The surface this binder covers is a mixed patch of enterobactin synthase component D from *Bradyrhizobium*, where helices, strands and loops come together. Greasy and aromatic side chains lie beside several arginines, so the patch offers both hydrophobic contacts and positive charge. Component D belongs to the phosphopantetheinyl transferases, enzymes that load a cofactor arm onto carrier proteins.

Every structure and binding outcome below is a structure predictor's reasonable guess; nothing was measured.

Target, enterobactin synthase component D (possibly one domain of it): MYRQIARGAQPAQPNPHGLSQRVCYHSLHNTDAAFTLPLSPVTRSRLPQALRYATQKRQREFLAGRWCAEEALQCLGAGSTHIAMAEDRAPIWPDGVVGSITHTGDFAAAAVAWAADIAGVGIDSEQIIDPAAARDIADVCMVDEATLFKPAHGRSFCEFCTFVFSAKEAVFKCLFPLTRKFLEFSDVRITSLDWNRRYFTWTTASEYIGTGRLSLADGFVHTSVELSSLTTIAE

Starting binder, a 74-residue minibinder: NSKEIYKLFIKELEILEKILEFLENELEEMDDEDDDDSKIIKKIIEFLEKEFQNLDEEMDSYFFKNGEFVPDYF

Modelled complex:
Amino acid sequence: MYRQIARGAQPAQPNPHGLSQRVCYHSLHNTDAAFTLPLSPVTRSRLPQALRYATQKRQREFLAGRWCAEEALQCLGAGSTHIAMAEDRAPIWPDGVVGSITHTGDFAAAAVAWAADIAGVGIDSEQIIDPAAARDIADVCMVDEATLFKPAHGRSFCEFCTFVFSAKEAVFKCLFPLTRKFLEFSDVRITSLDWNRRYFTWTTASEYIGTGRLSLADGFVHTSVELSSLTTIAE
Amino acid sequence: NSKEIYKLFIKELEILEKILEFLENELEEMDDEDDDDSKIIKKIIEFLEKEFQNLDEEMDSYFFKNGEFVPDYF
């Protein structure tokens, strides 16, 4: 019954987030084909009450993300694949599990791990921002990250803006379950970026410091952040 | 501040959800889906569904434009 994904959806290969072997990951491409409209009554009954009246686009995004998360939980060997929704809409993972879900366009993915192995995980994927929107997005999400942009690296400003936005989303999604603290984009700083080695470094208001992974694939930027243990400000 | 504004958006969405649920239940209990009262209720439902979706999008836009993260049901 839970295998009601419509024909045409396919797992993404390879894993573009660069996640460690301790993390179980699952993704879908062509999610619009997986959930053809109109959604069947059985499919709609799987939606939480909060999404009953949302757009069908948003309903499909939720269902695709949850499907990816359920598959990743099965791979992890979790005792349950049930993911509840908190009052603030964040996913409530099974006991002892940390995880993150992302969607963009017709792509969805989820990453899960045991909390004993990975203190936090955040993933994000974004379609590369159109040039017309890039300056507005940069104005929203950058403090001084523009100094990391080097045209000699062979990446467009659109790709760079998309990366900064996505990296900061991955940081927030990794930290929010641990801290329950709302953040602004300006609270997160991307401090270094290496396109070839596919990693970046980040900090928040002097409380957390960490690394993350990135890739560009098929018109998407993919980012991830893992905390193998809570790393705070070095004394 | 961001947390309280987010809670207000969520509360407004919940109110719309409850009104929509009430109207759908009233419509389900009617015998004739083609009478004038049923047609009026259907139009009100369509309007409120649009308002729910607009408010949901407005919430996303508000926090993005203010450079603020909010949790998501993903």
């Amino acid at each position: 019954m839970y295998r009601q994904i419509a024909r045409g959806a396919q797992p993404a290969q390879p894993n573009p987030h660069g996640l460690s072997q301790r993390v179980c990951y699952h993704s879908l491409h062509n999610t619009d084909a997986a959930f053809t409209l109109p959604l069947s009554p059985v499919t709609r009954s799987r939606l939480p009450q909060a999404l009953r009246y949302a757009t069908q686009k948003r309903q499909r995004e939720f269902l695709a993300g949850r499907w990816c998360a359920e598959e990743a939980l099965q791979c992890l060997g979790a005792g349950s694949t049930h993911i509840a929704m908190a009052e603030d809409r964040a996913p409530i993972w099974p006991d002892g599990v940390v995880g993150s879900i992302t969607h963009t366009g017709d792509f969805a993915a989820a990453a899960v791990a045991w909390a004993a192995d990975i203190a936090g995980v955040g993933i994000d994927s974004e379609q590369i921002i159109d040039p017309a929107a890039a300056r507005d997005i940069a104005d929203v999400c950058m403090v001084d990250e523009a100094t990391l942009f080097k045209p000699a690296h062979g990446r467009s400003f659109c790709e760079f803006c998309t990366f900064v936005f996505s990296a900061k989303e991955a940081v927030f999604k990794c930290l929010f379950p641990l801290t329950r603290k709302f953040l602004e984009f300006s609270d997160v700083r991307i401090t270094s970026l290496d396109w070839n080695r596919r990693y970046f470094t980040w900090t928040t208001a002097s409380e957390y410091i960490g690394t993350g992974r990135l890739s560009l694939a098929d018109g998407f930027v993919h980012t991830s952040v893992e905390l193998s243990s809570l790393t705070t400000i070095a004394e | 501040n961001s947390k309280e504004i987010y809670k207000l958006f969520i509360k407004e969405l919940e109110i719309l959800e409850k009104i929509l649920e009430f109207l759908e239940n009233e419509l389900e209990e009617m015998d004739d889906e083609d009478d004038d009262d049923s047609k009026i209720i259907k139009k009100i439902i369509e309007f409120l569904e649009k308002e729910f979706q607009n408010l949901d999008e407005e919430m996303d836009s508000y926090f993005f434009k203010n450079g603020e993260f909010v949790p998501d049901y993903f």

The binder used two helices and a C-terminal loop. In helix 1, Lys3 and Tyr6 lay on the target's Phe182, while Glu17 and Glu24 worked around the target's Gln49, Arg52 and Tyr53. In helix 2, Phe52 and Gln53 met the target's Tyr53 to Thr55 stretch, Asp56 paired with its Arg58 and Arg89, and Phe64 packed on its Ile137, Val140 and Phe165. The loop, residues 67 to 74, carried Phe69, Pro71, Tyr73 and Phe74 onto the target. Each design below changed the template, meaning the best design so far, and was carried forward only if predicted to bind better.

## E24N + D56E + F69S

For the E24N + D56E + F69S design, we'd expect binding to be much weaker than the template's. In helix 1, Glu24 had formed a salt bridge with the target's Arg52; Asn24 kept only a hydrogen bond to Tyr53. In helix 2, Glu56 still paired with the target's Arg58 and Arg89. In the loop, Phe69 had packed across the target's Lys168, Glu169, Phe172 and Leu183 to Phe185, whereas Ser69 reached only Glu169 and Phe172. A small, polar serine probably left that site underfilled, though the three mutations can't be separated. The template stayed.

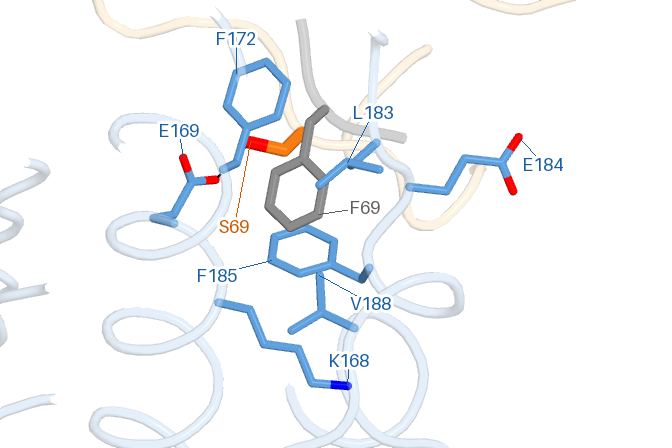
Close-up of F69S, with the old side chain in gray, the new one in orange and target residues including Lys168, Phe172, Leu183 and Phe185 in blue. These views use one predicted model apiece and draw its polar contacts as dashes; the text follows the consensus of the predictions, so the two can differ.

## Q53I + F69M + V70W

When you put Q53I + F69M + V70W into the binder, predicted affinity for the target falls sharply. In helix 2, the Gln53 side chain had hydrogen-bonded to the backbone of the target's Tyr53 and packed on Ala54 and Thr55; Ile53 kept only Thr55. In the loop, Met69 held most of Phe69's contacts, and Trp70 lay on the target's Phe182 just as Val70 had. The clearest loss was the hydrogen bond, which a purely hydrocarbon side chain cannot make, but that alone may not explain so large a drop. The template was unchanged.

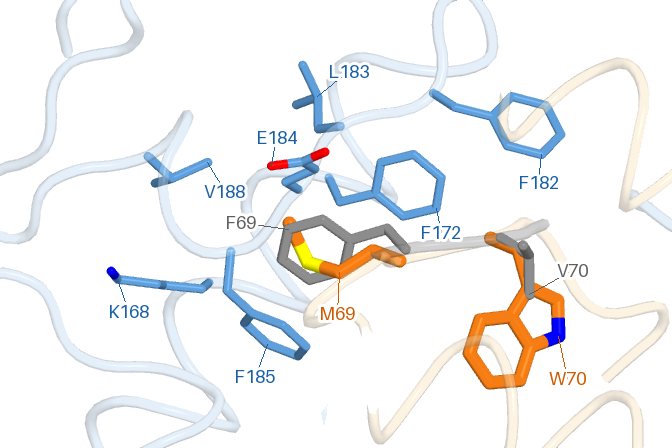
Close-up of F69M and V70W, with target residues including Phe172, Phe182, Leu183 and Phe185.

## F52M + E68R + F74Q

F52M + E68R + F74Q leaves the modelled hold of the binder on the target much looser than the template's. Helix 2's Phe52 had packed on the target's Tyr53 and Ala54; Met52 kept only Tyr53. In the loop, Glu68 had sat near the like-charged Glu184 of the target, and Arg68 turned that into a salt bridge. At the C-terminus, Phe74 had touched the target's Glu61, Phe62, Ile101 and His103, while Gln74 kept only Phe62 and Ile101. Glutamine's polarity probably suits this partly greasy site poorly, and the new salt bridge evidently did not make up for the combined losses. The template stood.

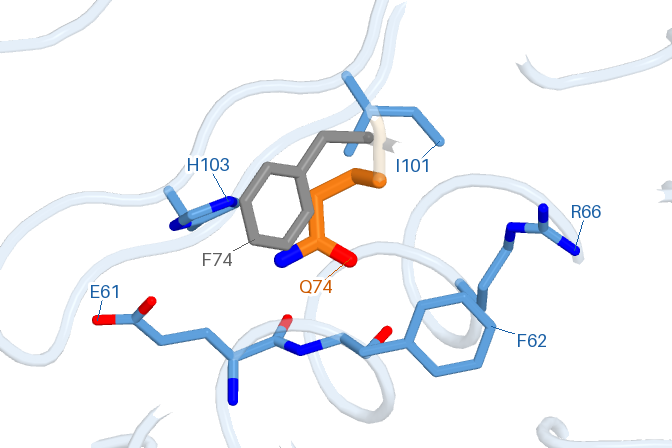
Close-up of F74Q, with the target's Glu61, Phe62, Arg66, Ile101 and His103.

## L13V + Q53M + V70A

Binding was evaluated for L13V + Q53M + V70A, which, by prediction, hurt binding badly. Position 13 in helix 1 only grazed the target's Arg89, before and after. In helix 2, Met53 still packed on Thr55 but lost Ala54 and the hydrogen bond to the backbone of the target's Tyr53. In the loop, Val70 had rested on the target's Phe182; Ala70 merely brushed Phe172. Methionine lacks glutamine's amide, which may account for part of the fall, but the other two mutations came with it. The template was kept.

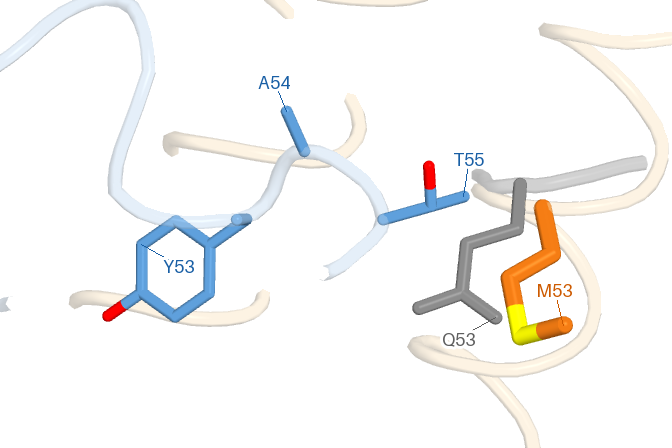
Close-up of Q53M, with the target's Tyr53, Ala54 and Thr55.

## E17H + F69W

Flagging E17H + F69W: the prediction is that it is probably indistinguishable from the template. In helix 1, His17 still packed on the target's Gln49 and Tyr53, and its hydrogen bond moved to the backbone of Gln49. In the loop, Trp69 gave up Lys168, Glu184 and Phe185 but kept Phe172, added Phe176 and formed a hydrogen bond to Glu169. The backbone pairing with Leu183 survived. A second large aromatic side chain seems to have suited this site about as well as the first. With no gain, the template stayed.

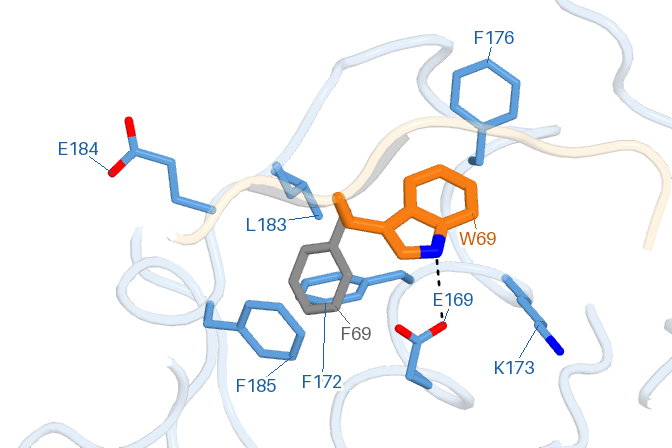
Close-up of F69W, with target residues including Glu169, Phe172, Phe176 and Leu183.

## K3V + P71F

If K3V + P71F is introduced, the expected verdict for binding will be severe impairment. Near the start of helix 1, Lys3 had packed on the target's Phe182, and Val3 made no steady contact. In the loop, Pro71 had packed on the target's Asp88, Phe176 and Phe182; Phe71 kept Phe176 but otherwise moved to Arg89, Ala90 and Phe172. Nearby, Tyr73 lost its hydrogen bond to Arg58 and its packing on Phe62. The bulk of phenylalanine may have displaced the loop, although K3V could have contributed too. The template was retained.

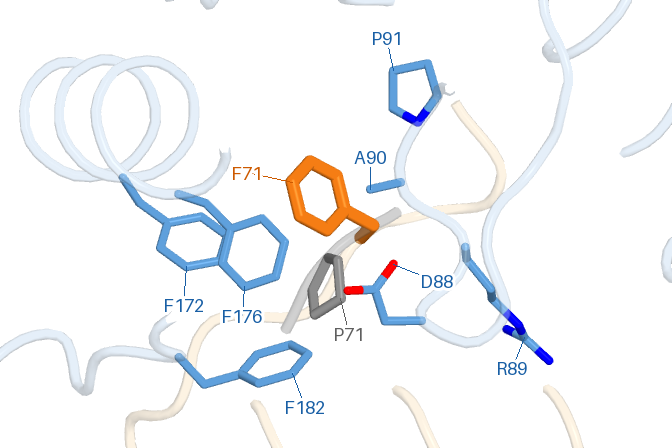
Close-up of P71F, with target residues including Asp88, Arg89, Phe172, Phe176 and Phe182.

## K3E + F52M

For the K3E + F52M design, we'd expect binding to be much weaker than the template's. Glu3 in helix 1 still packed on the target's Phe182, as Lys3 had. In helix 2, Met52 kept the target's Tyr53 but lost Ala54. Around them, Glu21 dropped its backbone hydrogen bond to Tyr53 and Glu49 stopped packing there, while Glu17 gained a salt bridge with Arg89. Losing an aromatic ring beside Tyr53 is a plausible cause, though this pair does not isolate it. The template did not change.

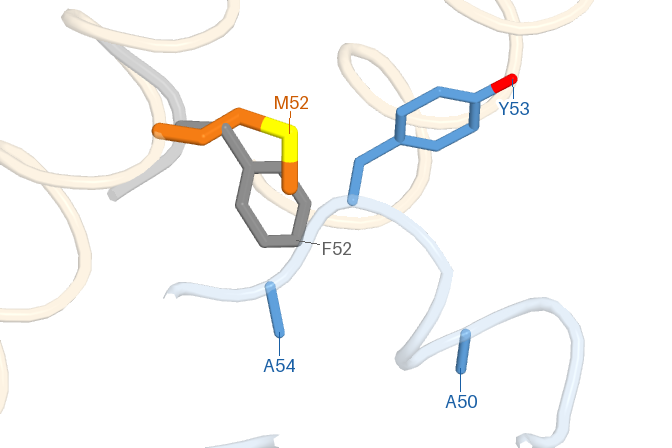
Close-up of F52M, with the target's Ala50, Tyr53 and Ala54.

## D56E + F74H

When you put D56E + F74H into the binder, predicted affinity for the target falls. In helix 2, Glu56 reproduced all of Asp56's contacts, including salt bridges with the target's Arg58 and Arg89. At the C-terminus, His74 kept Ile101 and His103, and hydrogen-bonded to the latter, but let go of Glu61 and Phe62. Histidine's more polar ring may be a poorer match for this site than phenylalanine's. The template remained in place.

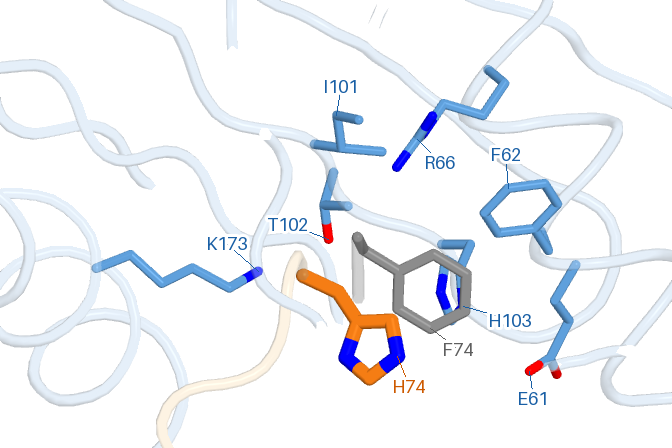
Close-up of F74H, with target residues including Glu61, Phe62, Ile101 and His103.

## P71V + Y73D + F74Q

P71V + Y73D + F74Q leaves the binder's predicted hold on the target much looser than the template's. All three mutations were in the C-terminal loop, where Pro71 had packed on the target's Asp88, Phe176 and Phe182, Tyr73 on a broad set including Arg58, Phe62 and Arg89, and Phe74 on Phe62 and its neighbors. The new complex could not be modelled with confidence, so there are no new contacts to compare. Removing two aromatic side chains at once may have cost the loop its anchor, but the culprit can't be singled out. The template was kept.

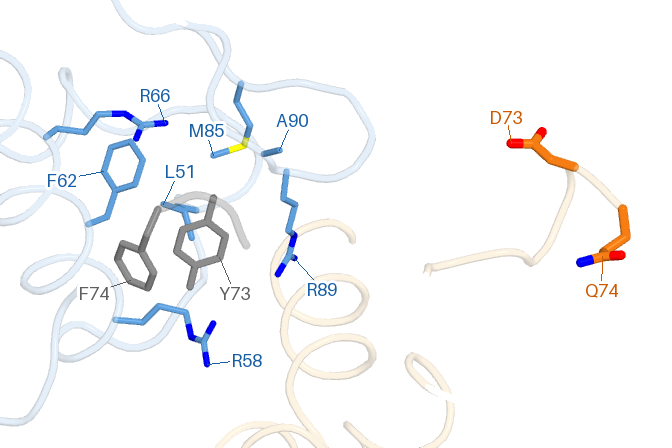
Close-up of Y73D and F74Q, with the variant laid onto the earlier design's pose, near the target's Leu51, Arg58, Phe62 and Arg89.

## K3L + F64V + D72N

Binding was evaluated for K3L + F64V + D72N, which is predicted to have hurt binding. Leu3 in helix 1 still packed on the target's Phe182. Toward the end of helix 2, Phe64 had packed on the target's Ile137, Val140 and Phe165, while Val64 only skimmed Val140. In the loop, Asp72 had lightly touched Arg89 to Pro91; Asn72 packed on Lys173 instead. Valine is probably too small to fill the space phenylalanine occupied, though the other mutations may matter as well. The template stayed.

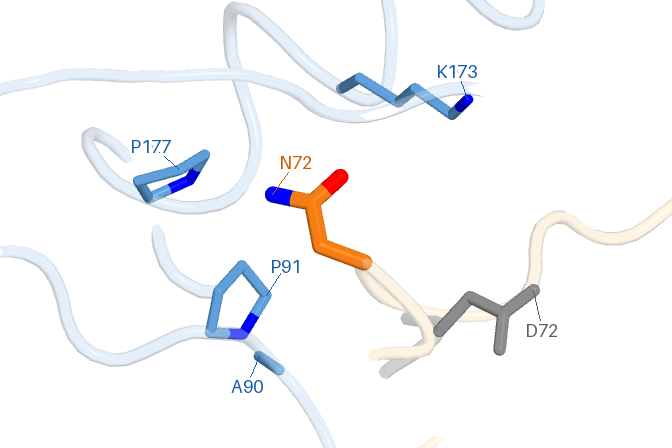
Close-up of D72N, with the target's Ala90, Pro91, Lys173 and Pro177.

## E49T + E68T + Y73D

Flagging E49T + E68T + Y73D: the prediction is that it is probably tighter than the template. In helix 2, Thr49 only grazed the target's Tyr53, on which Glu49 had packed. In the loop, Thr68 replaced a glutamate lying close to the target's like-charged Glu184. Tyr73 gave up its many contacts, and Asp73 kept just a backbone hydrogen bond to His103. Its neighbors adjusted: Asp72 formed a salt bridge with Arg89, and Phe74 packed on Arg58. Relief of the repulsion near Glu184 may have helped, but no single mutation can claim the gain. This design became the new template.

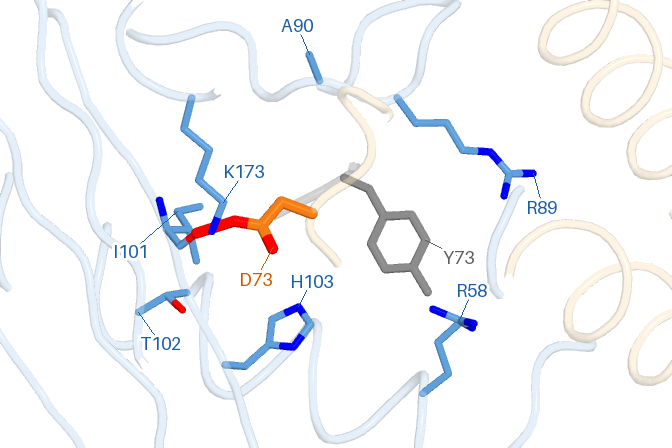
Close-up of Y73D, with target residues including Arg58, Arg89, Ile101 and His103.

## E24L + F69V + F74W

If E24L + F69V + F74W is introduced, the predicted verdict for binding will be impairment. In helix 1, Leu24 still packed on the target's Tyr53 but lost the salt bridge with Arg52 and the hydrogen bond to Tyr53. In the loop, Val69 kept Glu169, Phe172 and Phe185 but lost packing on Lys168, Leu183 and Glu184. Trp74 left Leu51, Arg58 and Phe62 for Arg89 to Pro91, and Asp72's salt bridge with Arg89 disappeared. An uncharged leucine cannot pair with Arg52, which probably counted against this design, alongside the loop changes. The template, with its Thr49, Thr68 and Asp73, stayed.

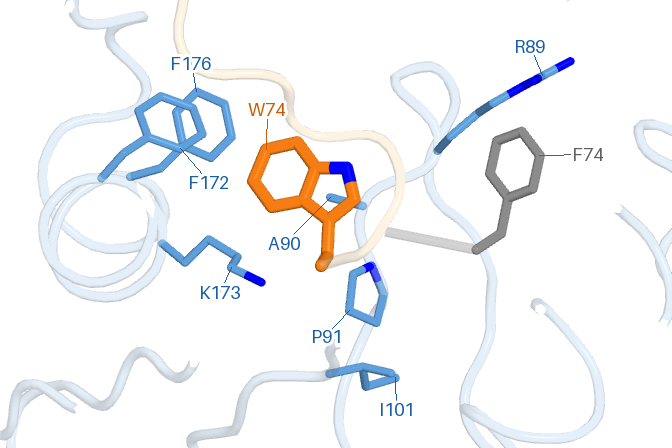
Close-up of F74W, with the old binder laid onto the new pose, near target residues including Arg89, Ala90, Pro91 and Phe172.

## K3R + P71K + F74Y

For the K3R + P71K + F74Y design, we'd expect binding to be much weaker than the template's. Arg3 in helix 1 still packed on the target's Phe182. In the loop, Lys71 made no steady contact where Pro71 had packed on Asp88, Phe176 and Phe182. Tyr74 kept all of Phe74's packing and added Met85, Arg89 and a hydrogen bond to Arg58, yet Asp72 lost its salt bridge with Arg89. A charged lysine is probably a poor fit beside two phenylalanines. The template was unchanged.

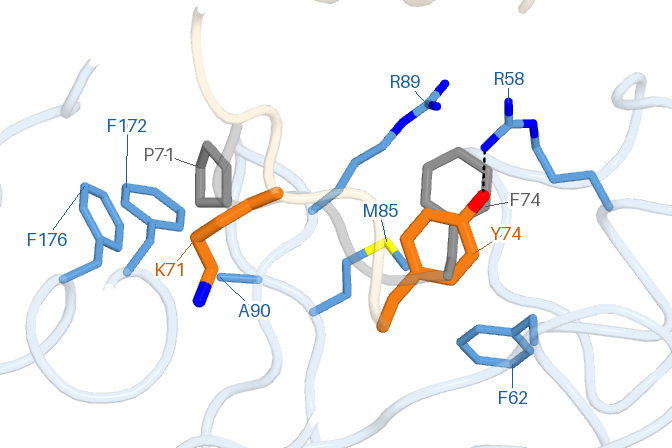
Close-up of F74Y and P71K, with target residues including Arg58, Phe62, Arg89, Phe172 and Phe176.

## I10L + E17R

When you put I10L + E17R into the binder, predicted affinity for the target rises. Both positions are in helix 1. Leu10 packed on the target's Arg89, as Ile10 had, and also reached Asp88. Arg17 kept the packing on Gln49 and Tyr53 but gave up Glu17's hydrogen bond to Gln49. These contacts changed too little to explain the gain, and the pair leaves the credit undivided. Both mutations went into the new template.

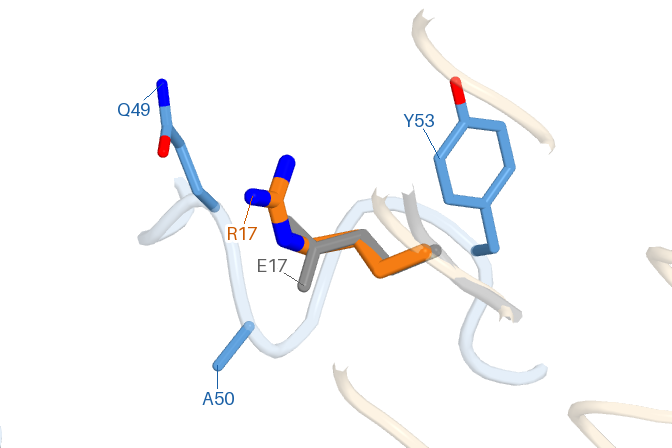
Close-up of E17R, with the target's Gln49, Ala50 and Tyr53.

## G67M + P71M + F74W

G67M + P71M + F74W leaves the modelled hold of the binder on the target looser than the template's. All three positions are in the loop. Met67 kept the backbone pairing with the target's Phe185 and added packing on Val140. Met71 held on to Phe176 but lost Asp88, Phe182 and the backbone pairing with Ala90. Trp74 kept Arg58 and Phe62, lost Leu51, and gained Met85 and His103. Tryptophan's extra size may have shifted the loop, though the mutations were not tested apart. The template stayed.

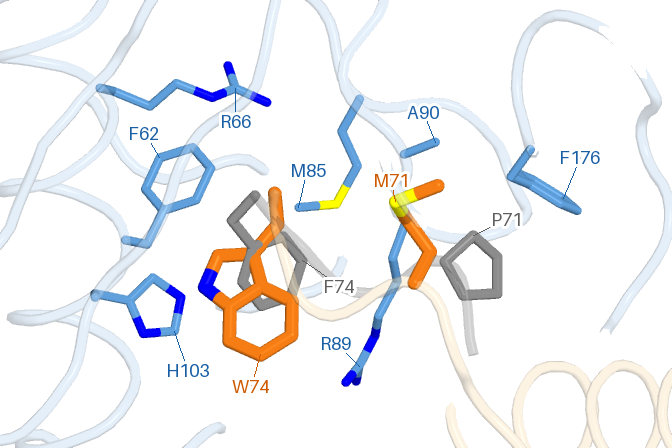
Close-up of F74W and P71M, with target residues including Phe62, Met85, Ala90, His103 and Phe176.

## R17S + Q53Y

Binding was evaluated for R17S + Q53Y, which, by prediction, hurt binding. In helix 1, Ser17 kept the target's Tyr53 but lost Gln49. In helix 2, the binder's new Tyr53 still packed on the target's Ala54 and Thr55, without Gln53's hydrogen bond to the backbone of the target's own Tyr53. Glu24 also lost its salt bridge with Arg52. The bulky ring seems a poor stand-in for glutamine, though R17S may share the blame. The template was retained.

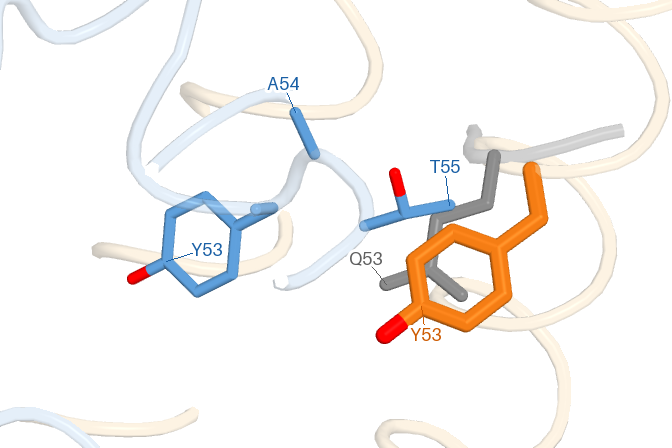
Close-up of Q53Y, with the target's Tyr53, Ala54 and Thr55.

## K3E + R17T + V70L

Flagging K3E + R17T + V70L: the prediction is that it is probably indistinguishable from the template. In helix 1, Glu3 still packed on the target's Phe182, and Thr17 on Gln49 and Tyr53. In the loop, Leu70 grazed Phe172 and Phe182 much as Val70 had. Glu21 picked up extra contacts with Gln49 and Tyr53. With the packing preserved, the changes in charge at positions 3 and 17 apparently mattered little. The template was not replaced.

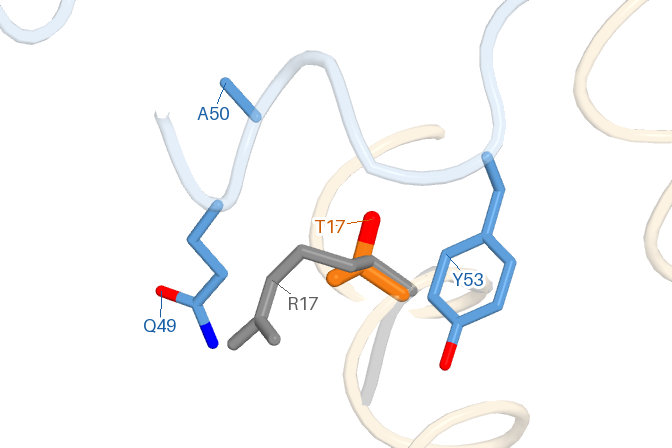
Close-up of R17T, with the target's Gln49, Ala50 and Tyr53.

## The best design

The design predicted to bind best was the one that added I10L + E17R to E49T + E68T + Y73D.

Final binder: NSKEIYKLFLKELEILRKILEFLENELEEMDDEDDDDSKIIKKIIEFLTKEFQNLDEEMDSYFFKNGTFVPDDF

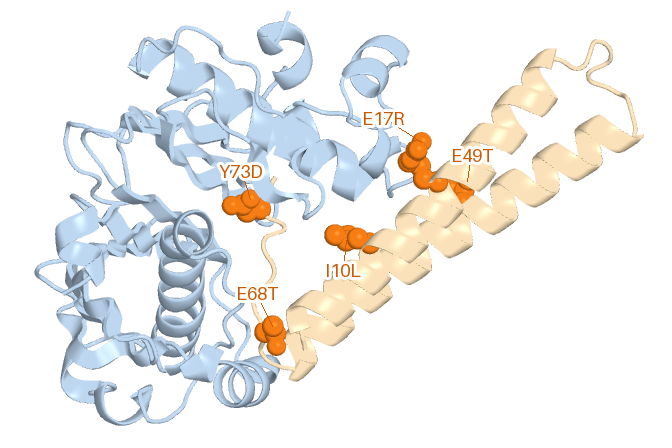
The whole final complex, with the target in pale blue, the binder in pale orange and the side chains that differ from the start as orange spheres.

## What this target wants from a binder

The predictions favor an aromatic anchor in the loop at position 69, over the target's Phe172 and Leu183. Phenylalanine and tryptophan held up there, while designs with serine, methionine or valine lost ground. Phenylalanine also looks best at 74, where glutamine, histidine, tyrosine and tryptophan all appeared only in weaker designs, and at 52 and 64 in helix 2, where smaller aliphatic side chains did. Proline is favored at 71, since none of its four replacements appeared in a design that matched the template.

Polar positions were just as particular. Glutamine at 53 supplies a hydrogen bond to the backbone of the target's Tyr53 that isoleucine, methionine and tyrosine all lost. Acids suit the places facing arginines: Glu24 toward Arg52, and Asp56 and Asp72 toward Arg58 and Arg89. Glutamate at 56 kept the same salt bridges, so its own effect remains open.

Other positions gave more freedom. Position 3 kept its packing on Phe182 with several side chains, though not with valine, and position 17 accepted histidine, arginine or threonine without a predicted loss. Position 73 does not need its tyrosine, provided the rest of the loop stays anchored.

What to avoid, on these predictions, is a small or polar side chain where an aromatic one fills a greasy site, a charged residue at 71, and probably an acid at 68 beside the target's Glu184. Most of these mutations were tested in company, so they are better treated as leads than as settled rules.